Recognition of acetyl xylan esterase 1 by a designed minibinder

The target was acetyl xylan esterase 1 from Bacteroides reticulotermitis JCM 10512, in a sequence that may represent a single domain. The site comprised a strand near the amino terminus and the neighbouring helices, chiefly one near the carboxyl terminus that bears both nonpolar and charged side chains.

Target sequence: MDGKNVIVQGGSQGGALALITAGLDQRVTACVANHPALSDMAGYKAGRAGGYPHFFRNSVDMDSPAKLKTMAYYDVVNFAKQIQADTFITWGFNDDVCPPTTSYIVYNALNCPKEALITPINEHWTSSDTEYGHLLWIKKHLK

Starting binder, 78 residues: MLFIREVDGNLQLWLYDFLTGEEIQLTDNPDPDVIFLYPQFSGDSSDIIYYALRDDDKLFKGEYRLSERKVISERELP

All structures and binding effects were computed, and none was measured. Each trial introduced mutations into the template, the best binder up to that point.

In the first trial, P32F+L37Q was predicted to make the binder less potent than the template. Binder P32, in a loop, had grazed target M1, while L37 on the binder's fourth strand had rested against target L135. The variant could not be placed reliably, so the cause remained unclear, and the pair was dropped.

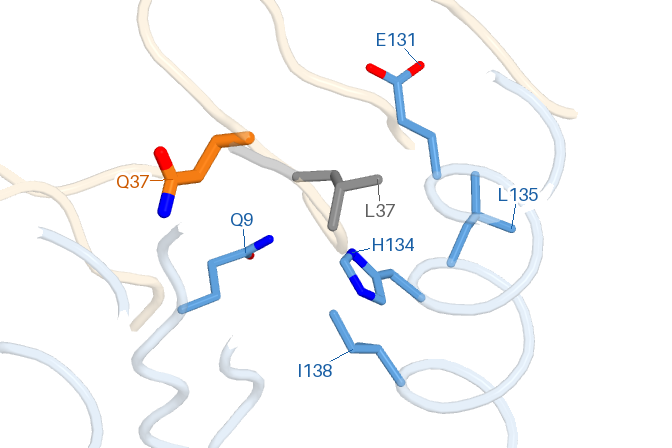
L37Q is shown with the old side chain in gray, the new one in orange, and target Q9, E131, H134, L135 and I138 in blue. In every panel, a dashed line is a polar contact in that particular model; the discussion ignores those that don't recur across predictions.

In the F3L+L59Y variant, the modelled hold on the target was weaker. Binder F3, on the first strand, had lain against target V6, and binder L59, on the sixth, had only just reached target L135. The smaller leucine may have covered the valine less well, but no dependable structure emerged to show this. The template stayed.

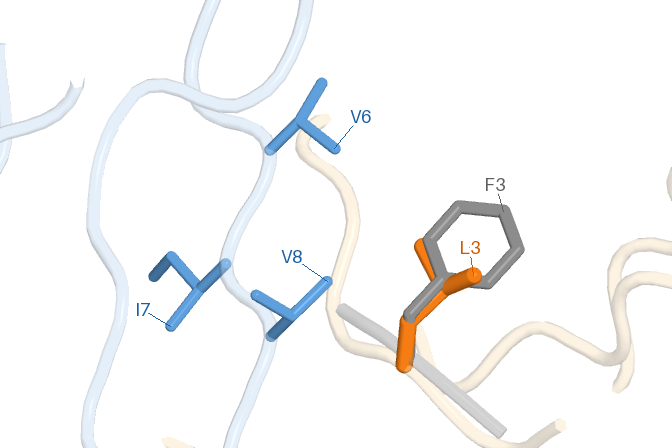
F3L is shown with target V6, I7 and V8.

The predicted effect of E6Y on binding was strongly negative. Binder E6, on the first strand, had hydrogen-bonded to target N5 and to the backbone of target G3 and K4. The variant's position was uncertain, but a bulky ring was probably a poor substitute in this polar network. It was rejected.

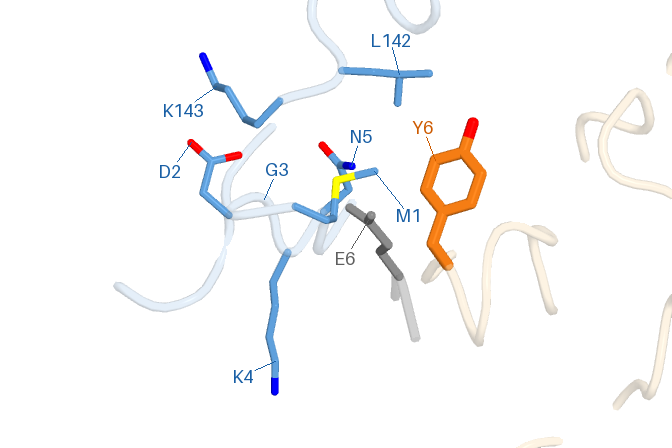
E6Y is shown with target M1 through N5, L142 and K143.

E6L+L59F was expected to leave the binder far less potent, and was not kept. Leucine cannot make the side-chain hydrogen bonds of glutamate, while phenylalanine added bulk at a position near target L135. Without a reliable complex, the two effects could not be separated.

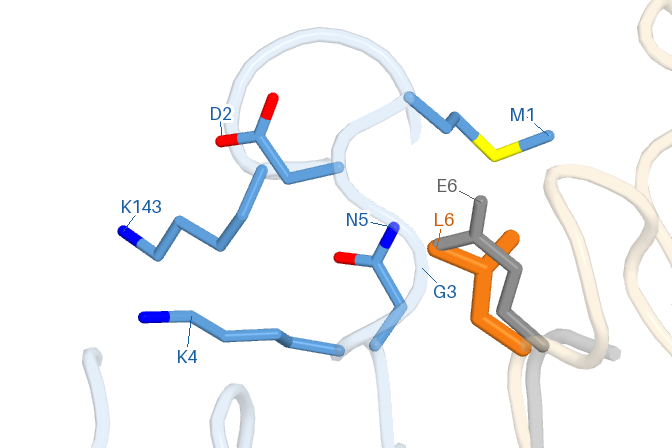
E6L is shown laid onto the earlier design's pose, with target M1 through N5 and K143.

With I4T+L37E, the computed hold was about the same, and the template stood. Threonine, branched at the beta carbon like isoleucine, preserved the first strand's backbone hydrogen bonding and packing with target I7. Binder E37 still met target L135 and also reached target Q9, E131 and H134, without evident benefit.

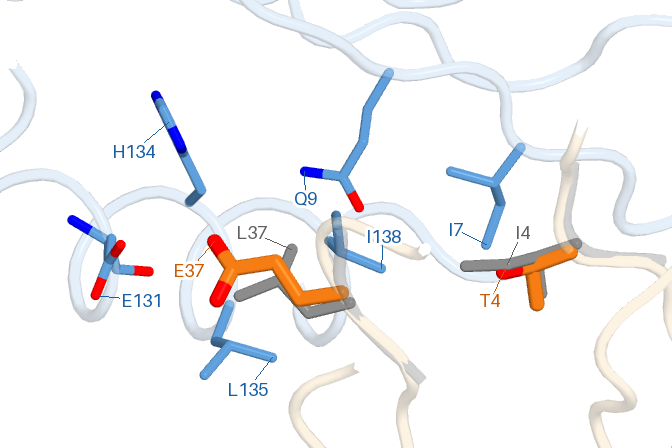
L37E and I4T are shown with target I7, Q9, E131, H134 and L135.

Y38R had a positive effect on predicted binding. The tyrosine, in a binder loop, had leaned on target E131 and H134 and hydrogen-bonded to the latter. Arginine instead formed a salt bridge with target E131, and its backbone bonded to target Q9. Pairing the acid with a positive charge probably explained the gain, although target K139 also switched its salt bridge from binder D56 to D57. This variant became the template.

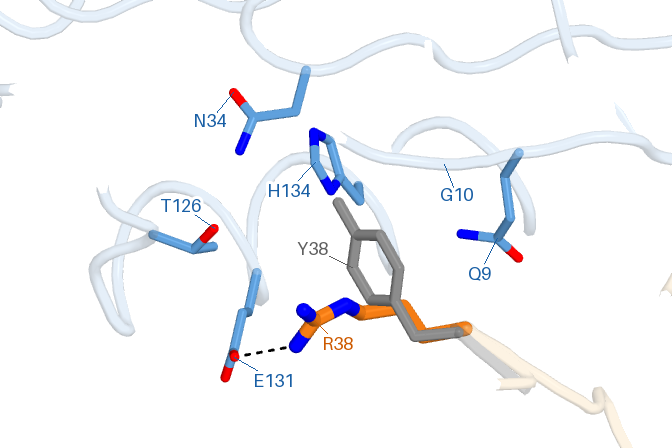
Y38R is shown with target Q9, E131 and H134.

E6T+L37A was predicted to render the binder more potent, and both mutations were carried forward. Threonine kept the hydrogen bonds to target N5 and added packing against target M1. Alanine still touched target L135, while binder I35 took over the contact with target I138. The smaller side chains may have allowed a closer fit, though neither could be credited alone.

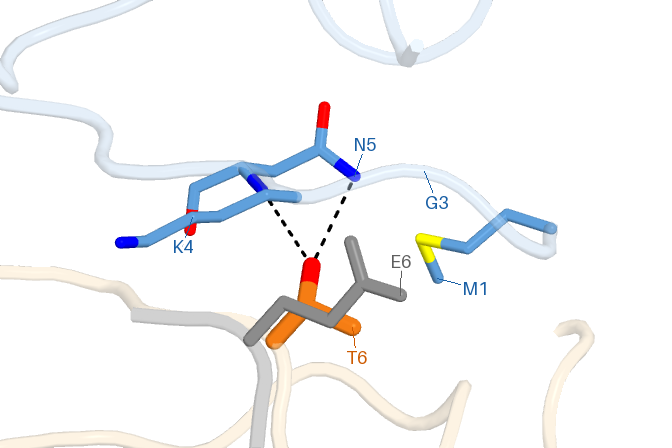
E6T is shown with target M1, G3, K4 and N5.

In the T6H+I35Y variant, the modelled hold was much weaker. Histidine still bonded to target N5 but left target M1. On the fourth strand, isoleucine had packed against target L135, I138 and K139, whereas tyrosine met only K139 and L142 of the target. Both positions had thus given up nonpolar partners, and the pair was discarded.

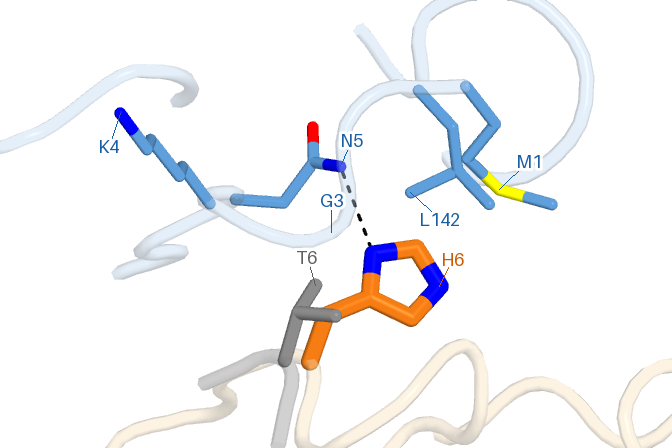
T6H is shown with target M1, G3, N5 and L142.

The computed effect of T6I+N10L was negative, so the template remained. Isoleucine retained backbone pairing with target N5 but, lacking a hydroxyl, lost threonine's other hydrogen bonds, along with the contact to target M1. This seemed the likelier cause, since binder position 10, on the second strand, had no lasting target contact before or after.

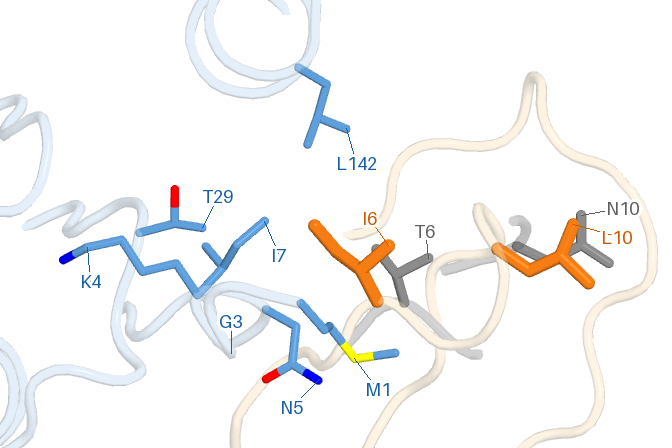
T6I and N10L are shown with target M1, N5, I7 and L142.

T6H alone was expected to make the binder far less potent, and was rejected. Histidine again bonded to target N5, but threonine's additional bond to that residue's backbone disappeared, and binder positions 6 and 11 both lost target M1. The ring apparently fitted this corner badly, causing a large loss even without I35Y.

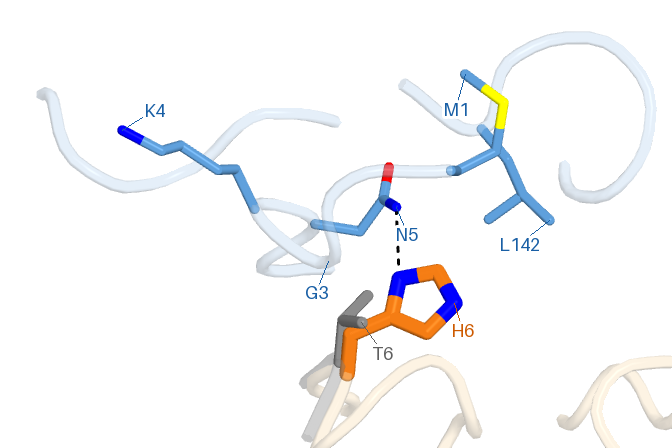
T6H is shown with target M1, G3, K4 and N5.

With F36D+L53M, the predicted hold was weaker, and neither mutation was retained. Binder F36, on the fourth strand, had brushed target L135 and I138, whereas aspartate found no steady partner. On the fifth strand, methionine kept leucine's contacts with target Y132 and L135 and added target L136. The cost may have been indirect, as binder D57 lost its bonds to target Y132 and K139, although binder D56 took over the salt bridge.

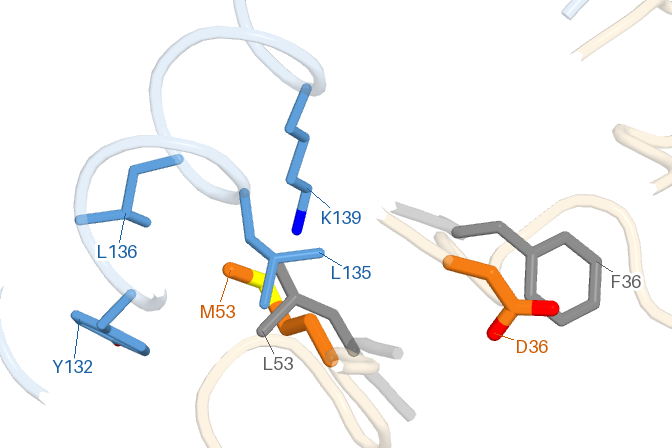
L53M and F36D are shown with target Y132, L135, L136 and K139.

L11F+I35E had a strongly negative effect on modelled binding and was set aside. Binder L11, on the second strand, had touched target M1 and L142, and binder I35 had covered target L135 and I138. A charge on that nonpolar patch was plausibly costly, but the variant gave no trustworthy complex.

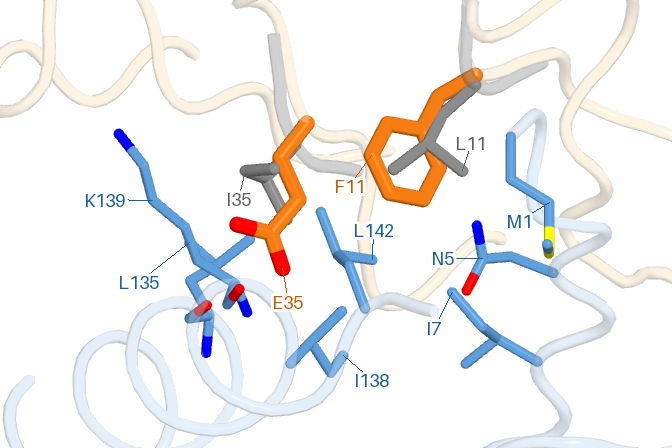
I35E and L11F are shown with target M1, L135, I138, K139 and L142.

M1K+D57W was predicted to leave the binder much less potent, and the template was kept. Binder M1, opening the first strand, had nestled among target V8, L17 and T21, an unpromising setting for a charge. Binder D57, in a loop, had formed a salt bridge with target K139 that tryptophan cannot make. Either change could have been responsible, and the new arrangement was unresolved.

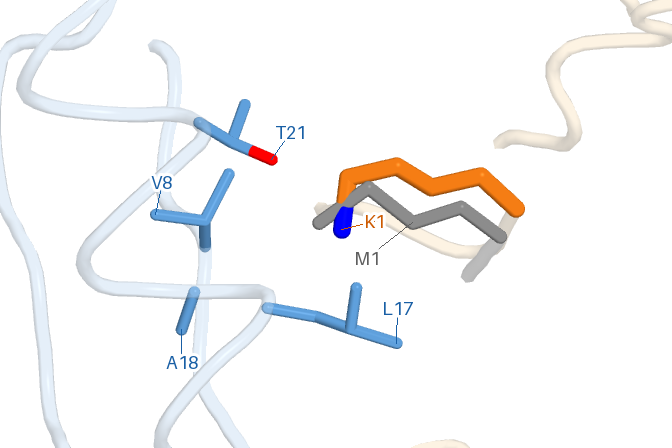
M1K is shown with target V8, L17, A18 and T21.

In the I35E+L59A variant, the computed hold was far weaker. Glutamate lay against target I138, K139 and L142, but lost target L135 and formed no salt bridge. Alanine scarcely reached target Y132, which leucine had packed against, and binder L53 and D57 also lost that tyrosine. Poorer coverage of the helix was the probable cause, and the pair was dropped.

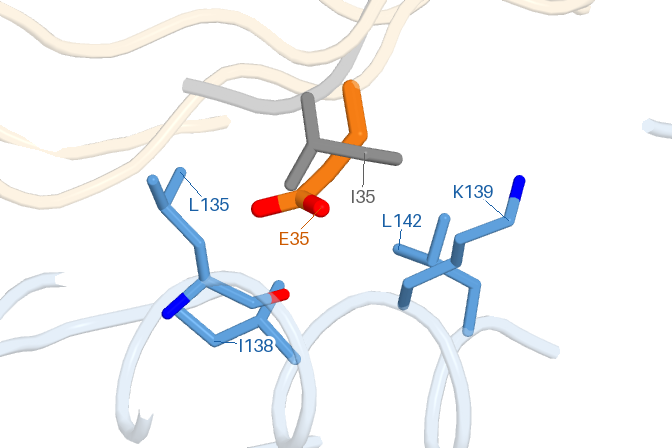
I35E is shown with target L135, I138, K139 and L142.

The predicted effect of F36D+A37K was strongly negative, leaving the template in place. Aspartate now touched target Q9 and L135 but sat near the like charge of target E131. Lysine gave up alanine's contact with target L135, and binder I35 parted from target L135 and I138. Repulsion and a displaced fourth strand may both have contributed.

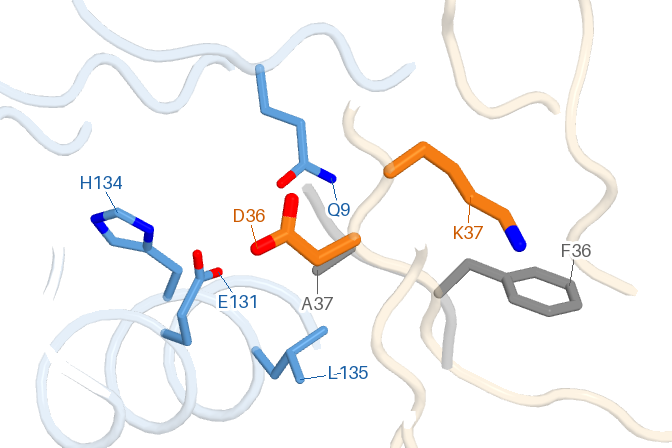
F36D and A37K are shown with target Q9, E131, H134 and L135, the old binder laid onto the new pose.

I4V+F36A was expected to render the binder more potent, and became the template. Valine preserved isoleucine's backbone pairing and packing with target I7, while alanine shed phenylalanine's marginal contacts with the helix. Binder L2, F3 and F18 gained contacts with target Q9, V8 and L17 respectively, though binder I35 and A37 lost some helix packing. The first strand may have settled more favorably, but neither mutation was tested alone.

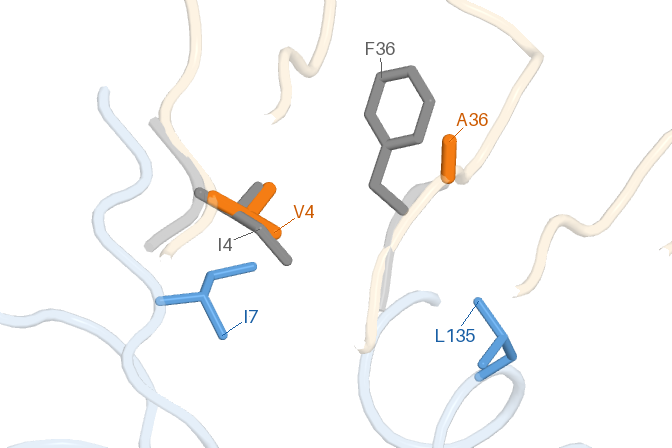
I4V and F36A are shown with target I7 and L135.

With V4K, the modelled hold was much weaker, and the mutation was rejected. Lysine kept the backbone pairing with target I7 and hydrogen-bonded to target Q9, but no longer packed against the isoleucine. Binder L2 and F3 also lost their newly acquired contacts. Since isoleucine, threonine and valine had all been tolerated here, the position appeared to need a compact, beta-branched side chain.

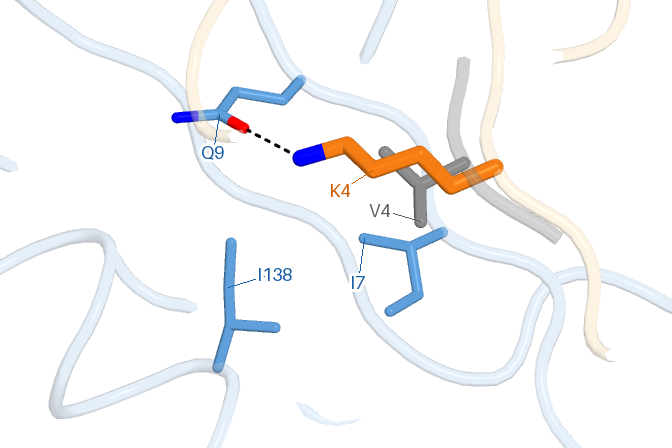
V4K is shown with target I7, Q9 and I138.

The best design overall carried I4V+E6T+F36A+L37A+Y38R. It was predicted to bind far better than the starting binder, through a confidently modelled interface.

Final sequence: MLFVRTVDGNLQLWLYDFLTGEEIQLTDNPDPDVIAARPQFSGDSSDIIYYALRDDDKLFKGEYRLSERKVISERELP

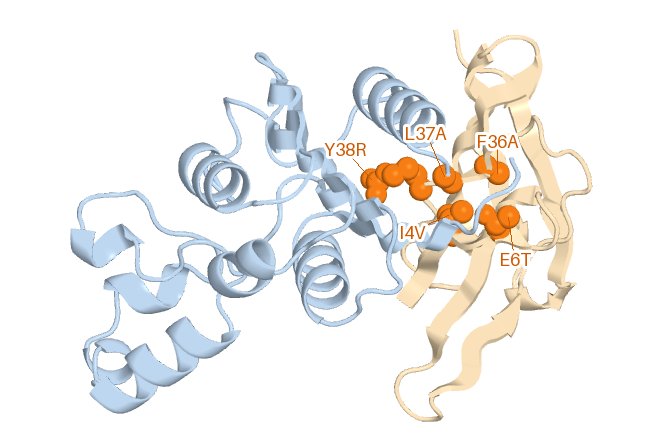
The final complex is shown with the target in pale blue, the binder in pale orange, and side chains that differ from the start as orange spheres.

The predictions favored a binder whose first strand paired with target N5 and I7, carrying a beta-branched residue at position 4 and a small hydrogen-bonding one, threonine, at position 6. The favored designs kept nonpolar side chains at binder position 1, against target V8 and L17, and at positions 35, 53 and 59, along the target helix bearing Y132 and L135. Complementary charges flanked this patch, binder R38 meeting target E131 and binder D57 meeting target K139, while alanine sufficed at binder positions 36 and 37. The clearest things to avoid in the binder were a ring at position 6 and lysine at position 4. Paired mutations also argued, less directly, against charges at positions 1 and 35 and aspartate at position 36.